Student: The target is a HigA2-like helix-turn-helix domain-containing protein from Rhizobiaceae.

Target sequence: MAKDPMLIGLIAKAHLYLEALTDGSGAAHTEVAKRLGVHGPDISRVLPMAFLSPRITEAILTGQQAADLTIAKLTRILGMPMSWQEQHALLSA

Starting nanobody, numbered sequentially along the chain: QLQLVESGGGLVQAGGSMRLSCAASRNAFLPLVGWHRQAPGKQRELVAKILMDETKYADSVKGRFTISRDNTKNTVYLQMNSLKVEDTAVYYCAALEFPNMELYWGQGTQVTVSS

Structure prediction before any mutation:
């Protein structure tokens, strides 16, 4: 499989946003958006990618993700509350 | 609005133990929960967190503190053992709620460790 720069970029953004939200400053969601120079809804849209399992995350980062793994599929799956084990059942090749 | 209420703080002697609790006001999916602390004159710092199934600790508390959660009680715990004077701080519970991705903080509970 080849690396997908868009998927990798979303993973990186999601972890950046999560780190900014949880850095201990106590900053509100809107203050974090201002500090990062992004629109608030972009944080909410992207942040769920930070809750992908380490296994799926590593697969994306190394280009070993399932062939049918699209941004649309990830958005749909991460819109539901699921465990990492449930993610593996739906997102692994 | 989700509310987080910390309890269990107080005065304890160095070497002692204490357990903090953080109760959520309603059932919610909280993929990230954690404890932060703020000592006088210092910035708030991460102590421990649970991200989905993974825990992480600040280096200063590894081996002494344990974070856990009980989803049936909507409660997060911090077990603090081998307490040191430098653990003295206000401890805050934090949680990120799905699907709105809002971060909530409790009002804090004081932990004072005397020598």
């Amino acid at each position: 499989m080849a690396k997908d720069p868009m998927l990798i970029g979303l993973i990186a953004k999601a972890h950046l946003y999560l780190e900014a939200l949880t850095d201990g400053s106590g900053a509100a969601h809107t203050e974090v958006a201002k500090r990062l120079g992004v629109h608030g809804p972009d944080i909410s849209r992207v942040l769920p990618m930070a809750f992908l399992s380490p296994r799926i995350t590593e697969a994306i980062l190394t280009g070993q993700q399932a062939a049918d793994l699209t941004i649309a599929k990830l958005t749909r799956i991460l819109g539901m509350p699921m465990s990492w084990q449930e993610q593996h059942a739906l997102l692994s090749a | 609005q989700l509310q987080l209420v910390e309890s269990g703080g107080g005065l304890v002697q160095a070497g002692g133990s204490m357990r903090l609790s953080c109760a959520a006001s309603r059932n919610a999916f909280l993929p990230l929960v954690g404890w932060h602390r703020q000592a006088p004159g210092k910035q708030r710092e991460l102590v421990a967190k649970i991200l989905m199934d993974e825990t992480k600790y600040a280096d200063s508390v590894k081996g002494r503190f344990t974070i856990s959660r009980d989803n049936t009680k909507n409660t997060v715990y911090l077990q603090m053992n081998s307490l040191k004077v430098e653990d003295t701080a206000v401890y805050y519970c934090a949680a990120l709620e799905f699907p709105n991705m809002e971060l909530y903080w409790g009002q804090g509970t004081q932990v004072t460790v005397s020598s």

Tutor: All structures and outcomes here are computed predictions, not experimental measurements.

Student: The first variant swaps L to W at position 96 in the binder's CDR3, where leucine rests against target L47 and F51. Does that make the binder less effective?

Tutor: Yes, it is predicted to be far less effective, so the starting design remains our reference. No reliable bound arrangement emerges. Tryptophan is probably too bulky for the space beside those helical residues.

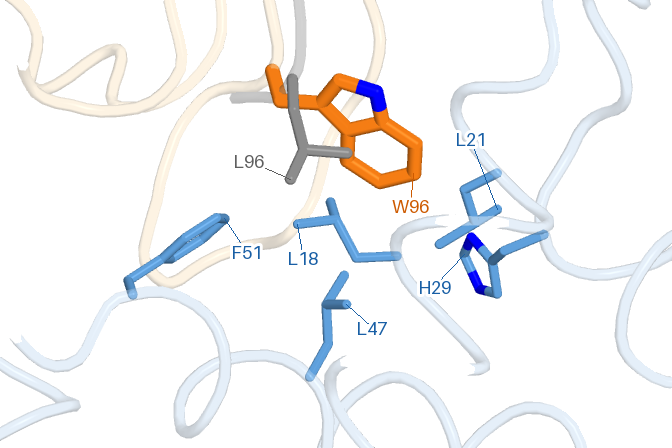
L to W at position 96 is shown near target L18, L47 and F51, with the old side chain gray, the new one orange and target residues blue. Each close-up shows one of several predicted models, with close polar atoms joined by dashes; only those that persist from model to model count as bonds in the text.

Student: Is L to I at position 96, replacing that same leucine against target L47 and F51, an upgrade or a downgrade?

Tutor: A predicted upgrade, and it becomes the reference. Isoleucine keeps F51 but loses L47, while binder E102 gains a hydrogen bond to target H29. Branching closer to the backbone may settle CDR3 differently in this design.

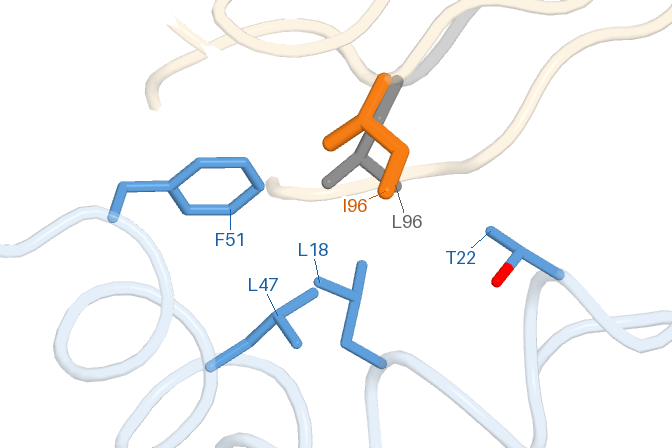
L to I at position 96 is shown with target L18, T22, L47 and F51.

Student: In CDR1, binder L32 touches target F51. Does L to Y at position 32 undermine what the reference does well?

Tutor: No, the predictions say it builds on it, and the swap carries forward. Tyrosine touches target T22 as well as F51, and binder I96 picks up target L47. The longer, aromatic side chain seems to span a gap that leucine cannot.

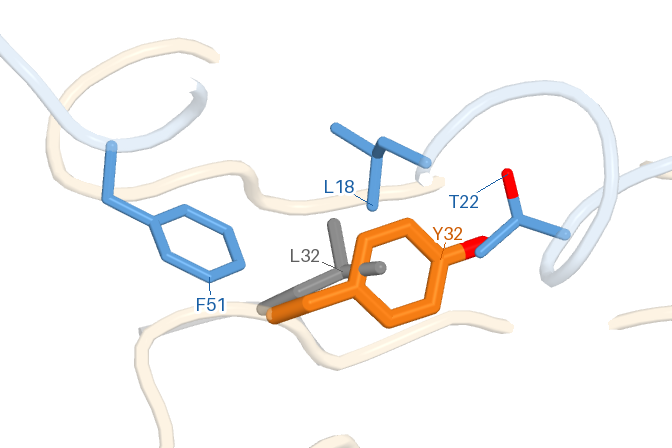
L to Y at position 32 is shown with target L18, T22 and F51.

Student: Binder M52, in CDR2, lies against target F51, S83 and W84. Does M to G at position 52 render the binder less effective?

Tutor: Yes, less effective as modelled, so methionine stays. Glycine only grazes target W84. With no side chain, it presumably leaves empty the space that methionine fills between the target's aromatic rings.

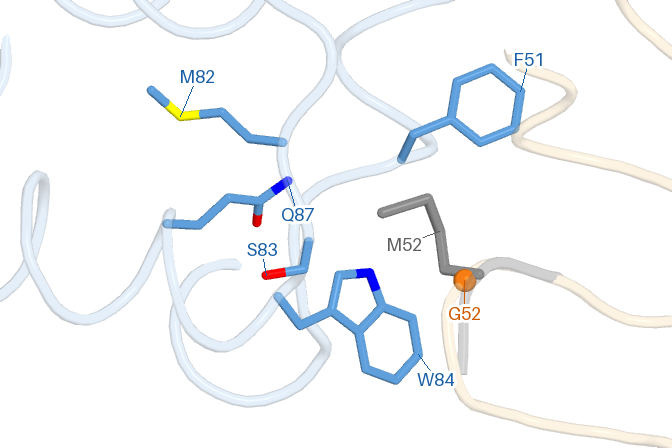
M to G at position 52 is shown with target F51, S83 and W84.

Student: In CDR3, binder F98 sits against the target loop at G79, M80 and P81. Is F to L at position 98 an upgrade or a downgrade?

Tutor: A large predicted downgrade, and the reference stands. Leucine leaves that loop and touches target F51, while binder Y32, I96 and M101 all lose F51. A flat ring may suit the loop better, with its removal disturbing the neighboring contacts too.

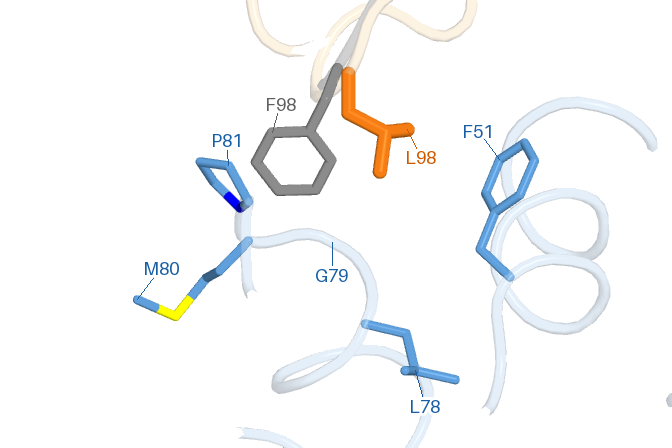
F to L at position 98 is shown with target F51, G79, M80 and P81.

Student: Does M to D at position 52 undermine the reference, where methionine meets target F51, S83 and W84?

Tutor: Yes, severely in the predictions, and the swap is dropped. The binder cannot be placed on the target with any confidence. Aspartate is short and charged, so burying it on this largely hydrophobic patch probably costs favorable interactions with water for little return.

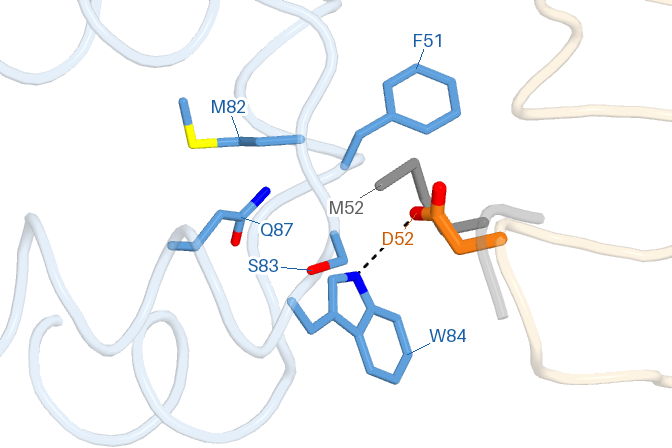
M to D at position 52 is shown with target F51, M82, S83 and W84.

Student: Another variant combines Y to L at position 32 with M to D at position 52. The tyrosine touches target T22 and F51, and the methionine F51, S83 and W84. Is this binder less effective?

Tutor: Yes, it is expected to be far less effective, and neither swap is kept. Again there is no trustworthy complex to inspect. Each new residue is already disfavored in a single-swap comparison, and nothing suggests that leucine compensates for the aspartate.

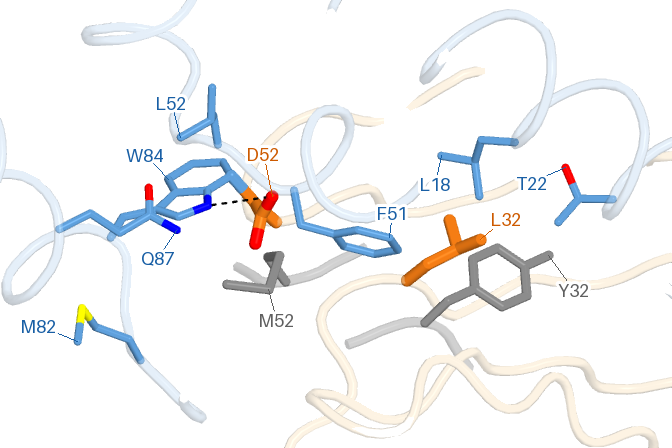
Y to L at position 32 and M to D at position 52 are shown with target T22, F51 and W84.

Student: What about F to H at position 98 with N to T at position 100? The phenylalanine contacts target G79, M80 and P81, while the asparagine just brushes target S44. Upgrade or downgrade?

Tutor: A computed upgrade, giving a new reference. Histidine keeps those loop contacts and adds hydrogen bonding to the target backbone at L78, G79 and M80. Threonine still only brushes S44. A ring with polar nitrogens plausibly suits exposed backbone, although the effects of the paired swaps cannot be separated.

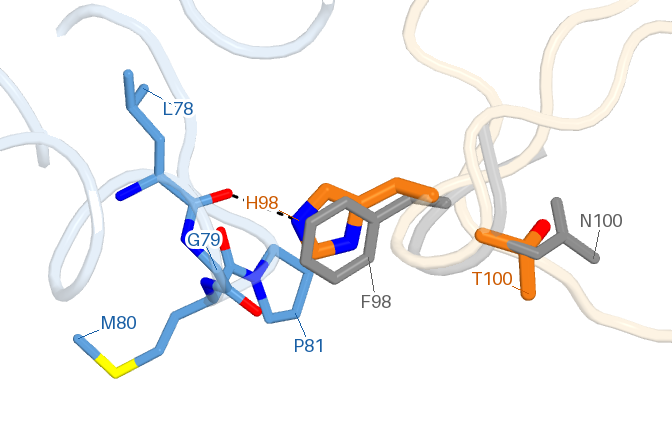
F to H at position 98 and N to T at position 100 are shown with target L78, G79, M80 and P81.

Student: Now take M to D at position 52 with E to Y at position 97. The methionine covers target F51, S83 and W84, and the CDR3 glutamate has no stable contact. Does the pair undermine the reference?

Tutor: Yes, it is predicted to undermine it badly, so both are discarded. Aspartate touches target W84 and hydrogen bonds to its backbone, but gives up F51 and S83. Binder D53 loses W84 as binder L51 gains it, and the tyrosine finds no lasting partner. The hydrogen bond apparently cannot replace methionine's packing.

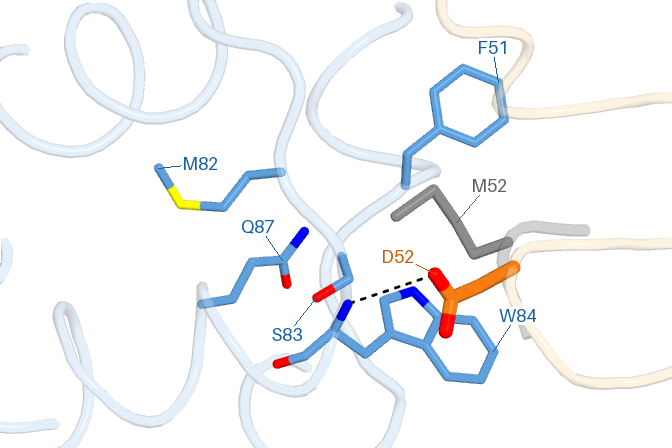
M to D at position 52 is shown with target F51, S83, W84 and Q87.

Student: Binder Y32 contacts target T22 and F51, while binder E102 in CDR3 skims target H29. Do Y to N at position 32 and E to I at position 102 make binding less effective?

Tutor: Yes, less effective by prediction, and the reference is unchanged. Asparagine keeps F51 but not T22, binder H36 also stops packing against T22, and isoleucine makes no consistent contact. Shorter reach at position 32 is a plausible cause, though either swap may contribute.

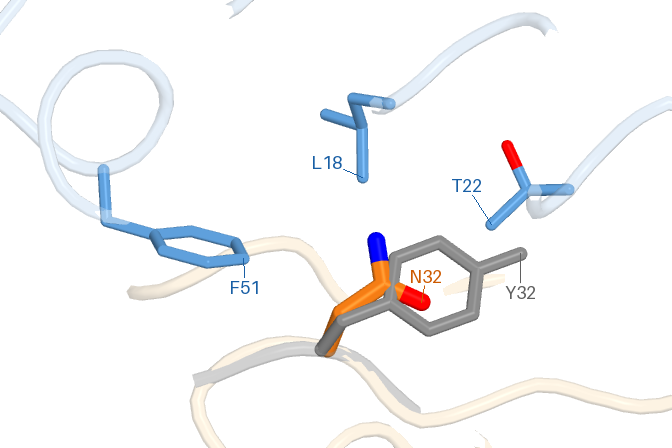
Y to N at position 32 is shown with target L18, T22 and F51.

Student: Suppose Y to N at position 32 comes instead with T to Q at position 100. The tyrosine spans target T22 and F51, and the threonine hardly reaches target S44. Is that an upgrade or a downgrade?

Tutor: A modelled downgrade, so neither carries forward. The backbone of binder Q100 hydrogen bonds to S44, but binder positions 32 and 36 again lose their packing against T22. The same loss in both asparagine variants suggests that tyrosine's reach matters.

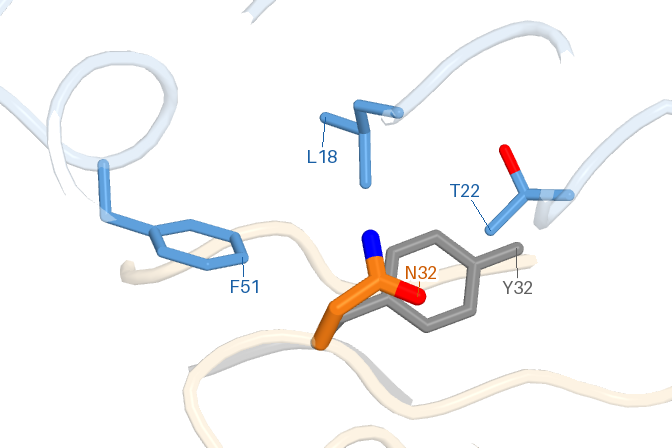
Y to N at position 32 appears beside target L18, T22 and F51.

Student: Binder I96 currently touches target L47 and F51. Does going back, I to L at position 96, undermine the reference?

Tutor: Yes, the predicted loss is large, and the reference keeps isoleucine. Leucine touches the same residues, but binder E54 loses target W84 and binder H98 loses target P81. The local contacts do not explain so large an effect, though the binder may shift as a whole.

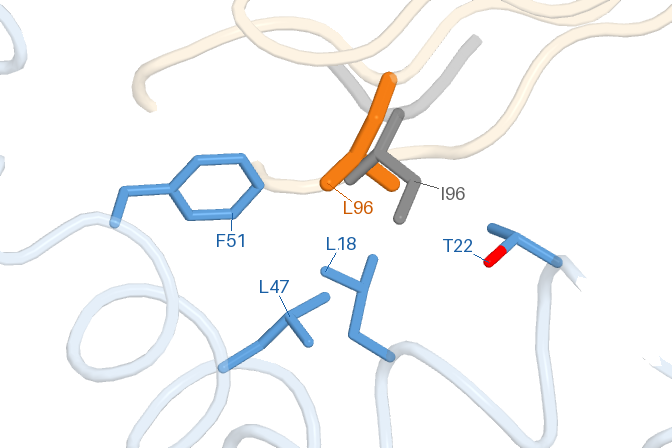
I to L at position 96 is shown with target L18, T22, L47 and F51.

Student: A broader variant has A to V at position 28, L to K at position 51, E to Y at position 97 and L to N at position 103. Binder A28 in CDR1 and E97 have no stable contacts, L51 in CDR2 touches target L18 and F51, and L103 in CDR3 touches target L21. Is it less effective?

Tutor: Yes, it is computed to be less effective and is set aside. Lysine keeps F51 and hydrogen bonds to the backbone of target A50, but loses L18. Asparagine keeps L21 and bonds to the target backbone at L21, A27 and H29. Positions 28 and 97 stay unengaged, and binder H36 loses its packing against target T22. The added hydrogen bonds may not repay lost packing and the burial of polar groups, but no single swap can be blamed.

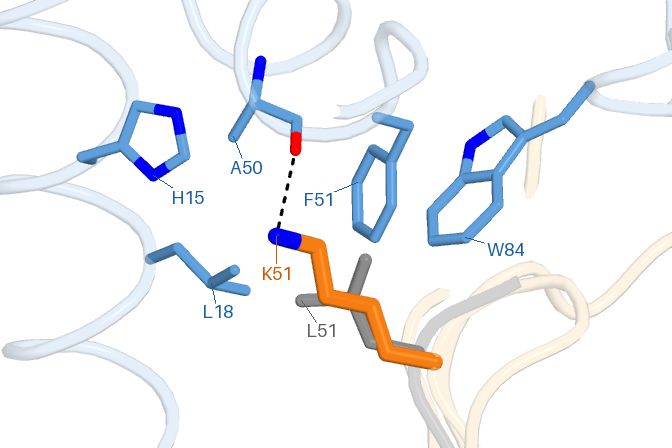
L to K at position 51 is shown with target L18, A50, F51 and W84.

Student: Consider D to E at position 53, I to L at position 96, P to A at position 99 and L to V at position 103. On the target, the aspartate touches W84, the isoleucine L47 and F51, the proline just grazes G79, and the leucine meets L21. Upgrade or downgrade?

Tutor: A predicted upgrade, and all four enter the reference. Glutamate keeps target W84 and hydrogen bonds to its backbone, perhaps through its extra length. Leucine holds L47 and F51, alanine has no steady partner, and valine moves to target T22. Binder Y32 trades target F51 for L18, while binder H98 gains F51. The credit cannot be divided, but since leucine at 96 fares badly as a lone swap, its value seems to depend on its surroundings.

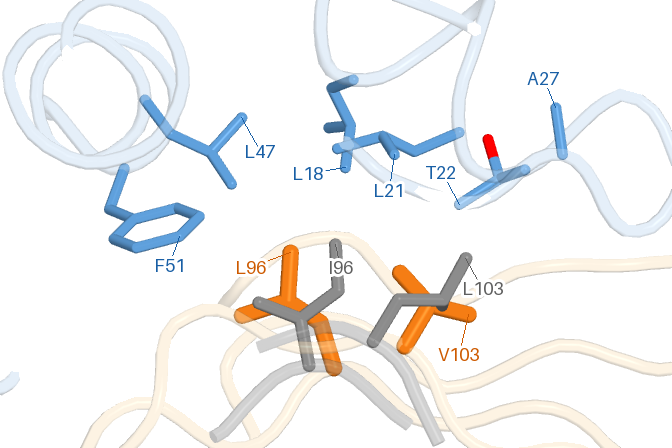
I to L at position 96 and L to V at position 103 are shown with target L21, T22, L47 and F51.

Student: Next come F to V at position 29, L to V at position 51, M to T at position 52 and E to K at position 54. On the target, the phenylalanine touches P81, the leucine L18 and F51, the methionine F51, S83 and W84, and the glutamate W84. Do these swaps undermine the reference?

Tutor: Yes, they are predicted to, and none is kept. Binder V29 retains P81, but V51 keeps only F51, T52 keeps only W84, and K54 scarcely reaches W84. Binder H98 and M101 lose target F51, although Y32 regains it. Shorter CDR2 side chains probably cover the hydrophobic patch less fully, and the charge reversal could also matter.

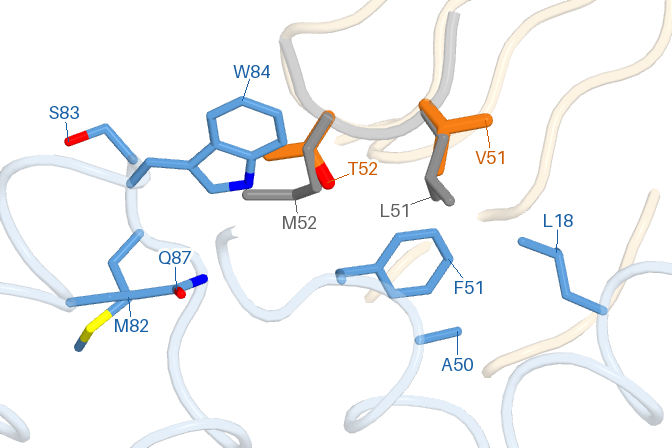
L to V at position 51 and M to T at position 52 are shown with target L18, F51, S83 and W84.

Student: Take Y to G at position 32, E to F at position 53, L to I at position 96 and E to R at position 102. Binder Y32 touches target L18 and T22, E53 packs and bonds with target W84, L96 meets target L47 and F51, and E102 rests on target H29. Is this variant less effective?

Tutor: Yes, far less effective in the predictions, so the reference holds. There is no dependable complex, and hence no contacts to explain it. Removing the tyrosine ring and the glutamate's hydrogen bond could both hurt, but neither change is isolated here.

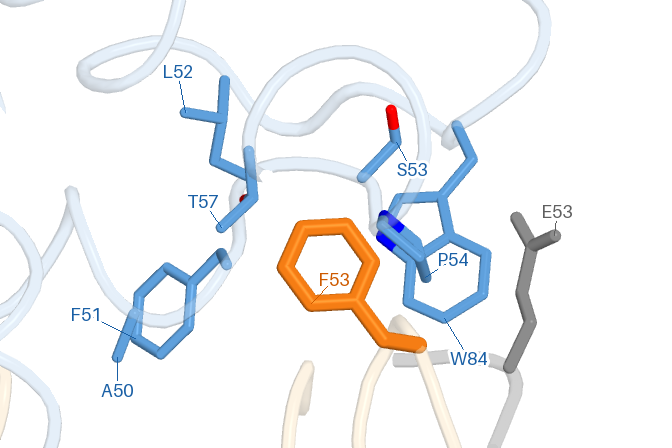
E to F at position 53 is shown near target F51, P54 and W84, with the variant laid onto the reference's pose.

Student: Which design is best overall?

Tutor: The current reference, which is predicted to be far better than the start and has a confidently modelled interface. It carries L to Y at position 32, D to E at 53, F to H at 98, P to A at 99, N to T at 100 and L to V at 103.

Its sequence is: QLQLVESGGGLVQAGGSMRLSCAASRNAFLPYVGWHRQAPGKQRELVAKILMEETKYADSVKGRFTISRDNTKNTVYLQMNSLKVEDTAVYYCAALEHATMEVYWGQGTQVTVSS

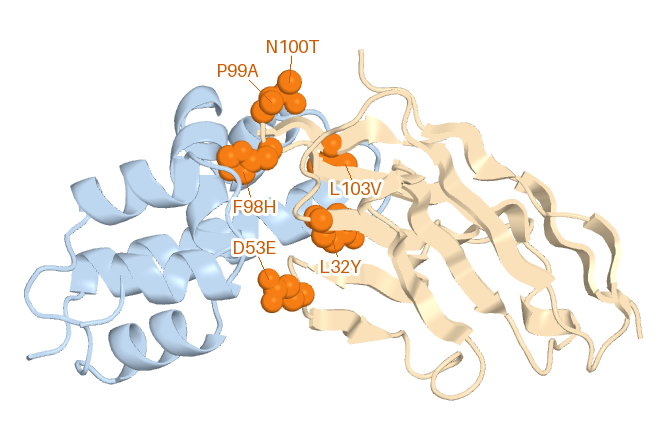
The whole final complex is shown with the target pale blue, the binder pale orange and side chains that differ from the start as orange spheres.

Student: So what does this target want from a binder?

Tutor: The predictions favor hydrophobic cover around target F51, L18, L47 and W84, supplied by binder L51, M52, M101 and a medium aliphatic residue at 96, either leucine or isoleucine depending on context. They favor tyrosine at binder position 32, reaching target T22, and a ring at 98 against the target loop from L78 to P81. Binder H98 and E53 add hydrogen bonds to the target backbone while preserving packing, although both are supported only alongside other swaps.

They disfavor tryptophan at 96, leucine at 98, glycine or aspartate at 52, and probably small residues at 32. Variants that gain hydrogen bonds while giving up hydrophobic contact at 51 or 52 are also expected to bind less well.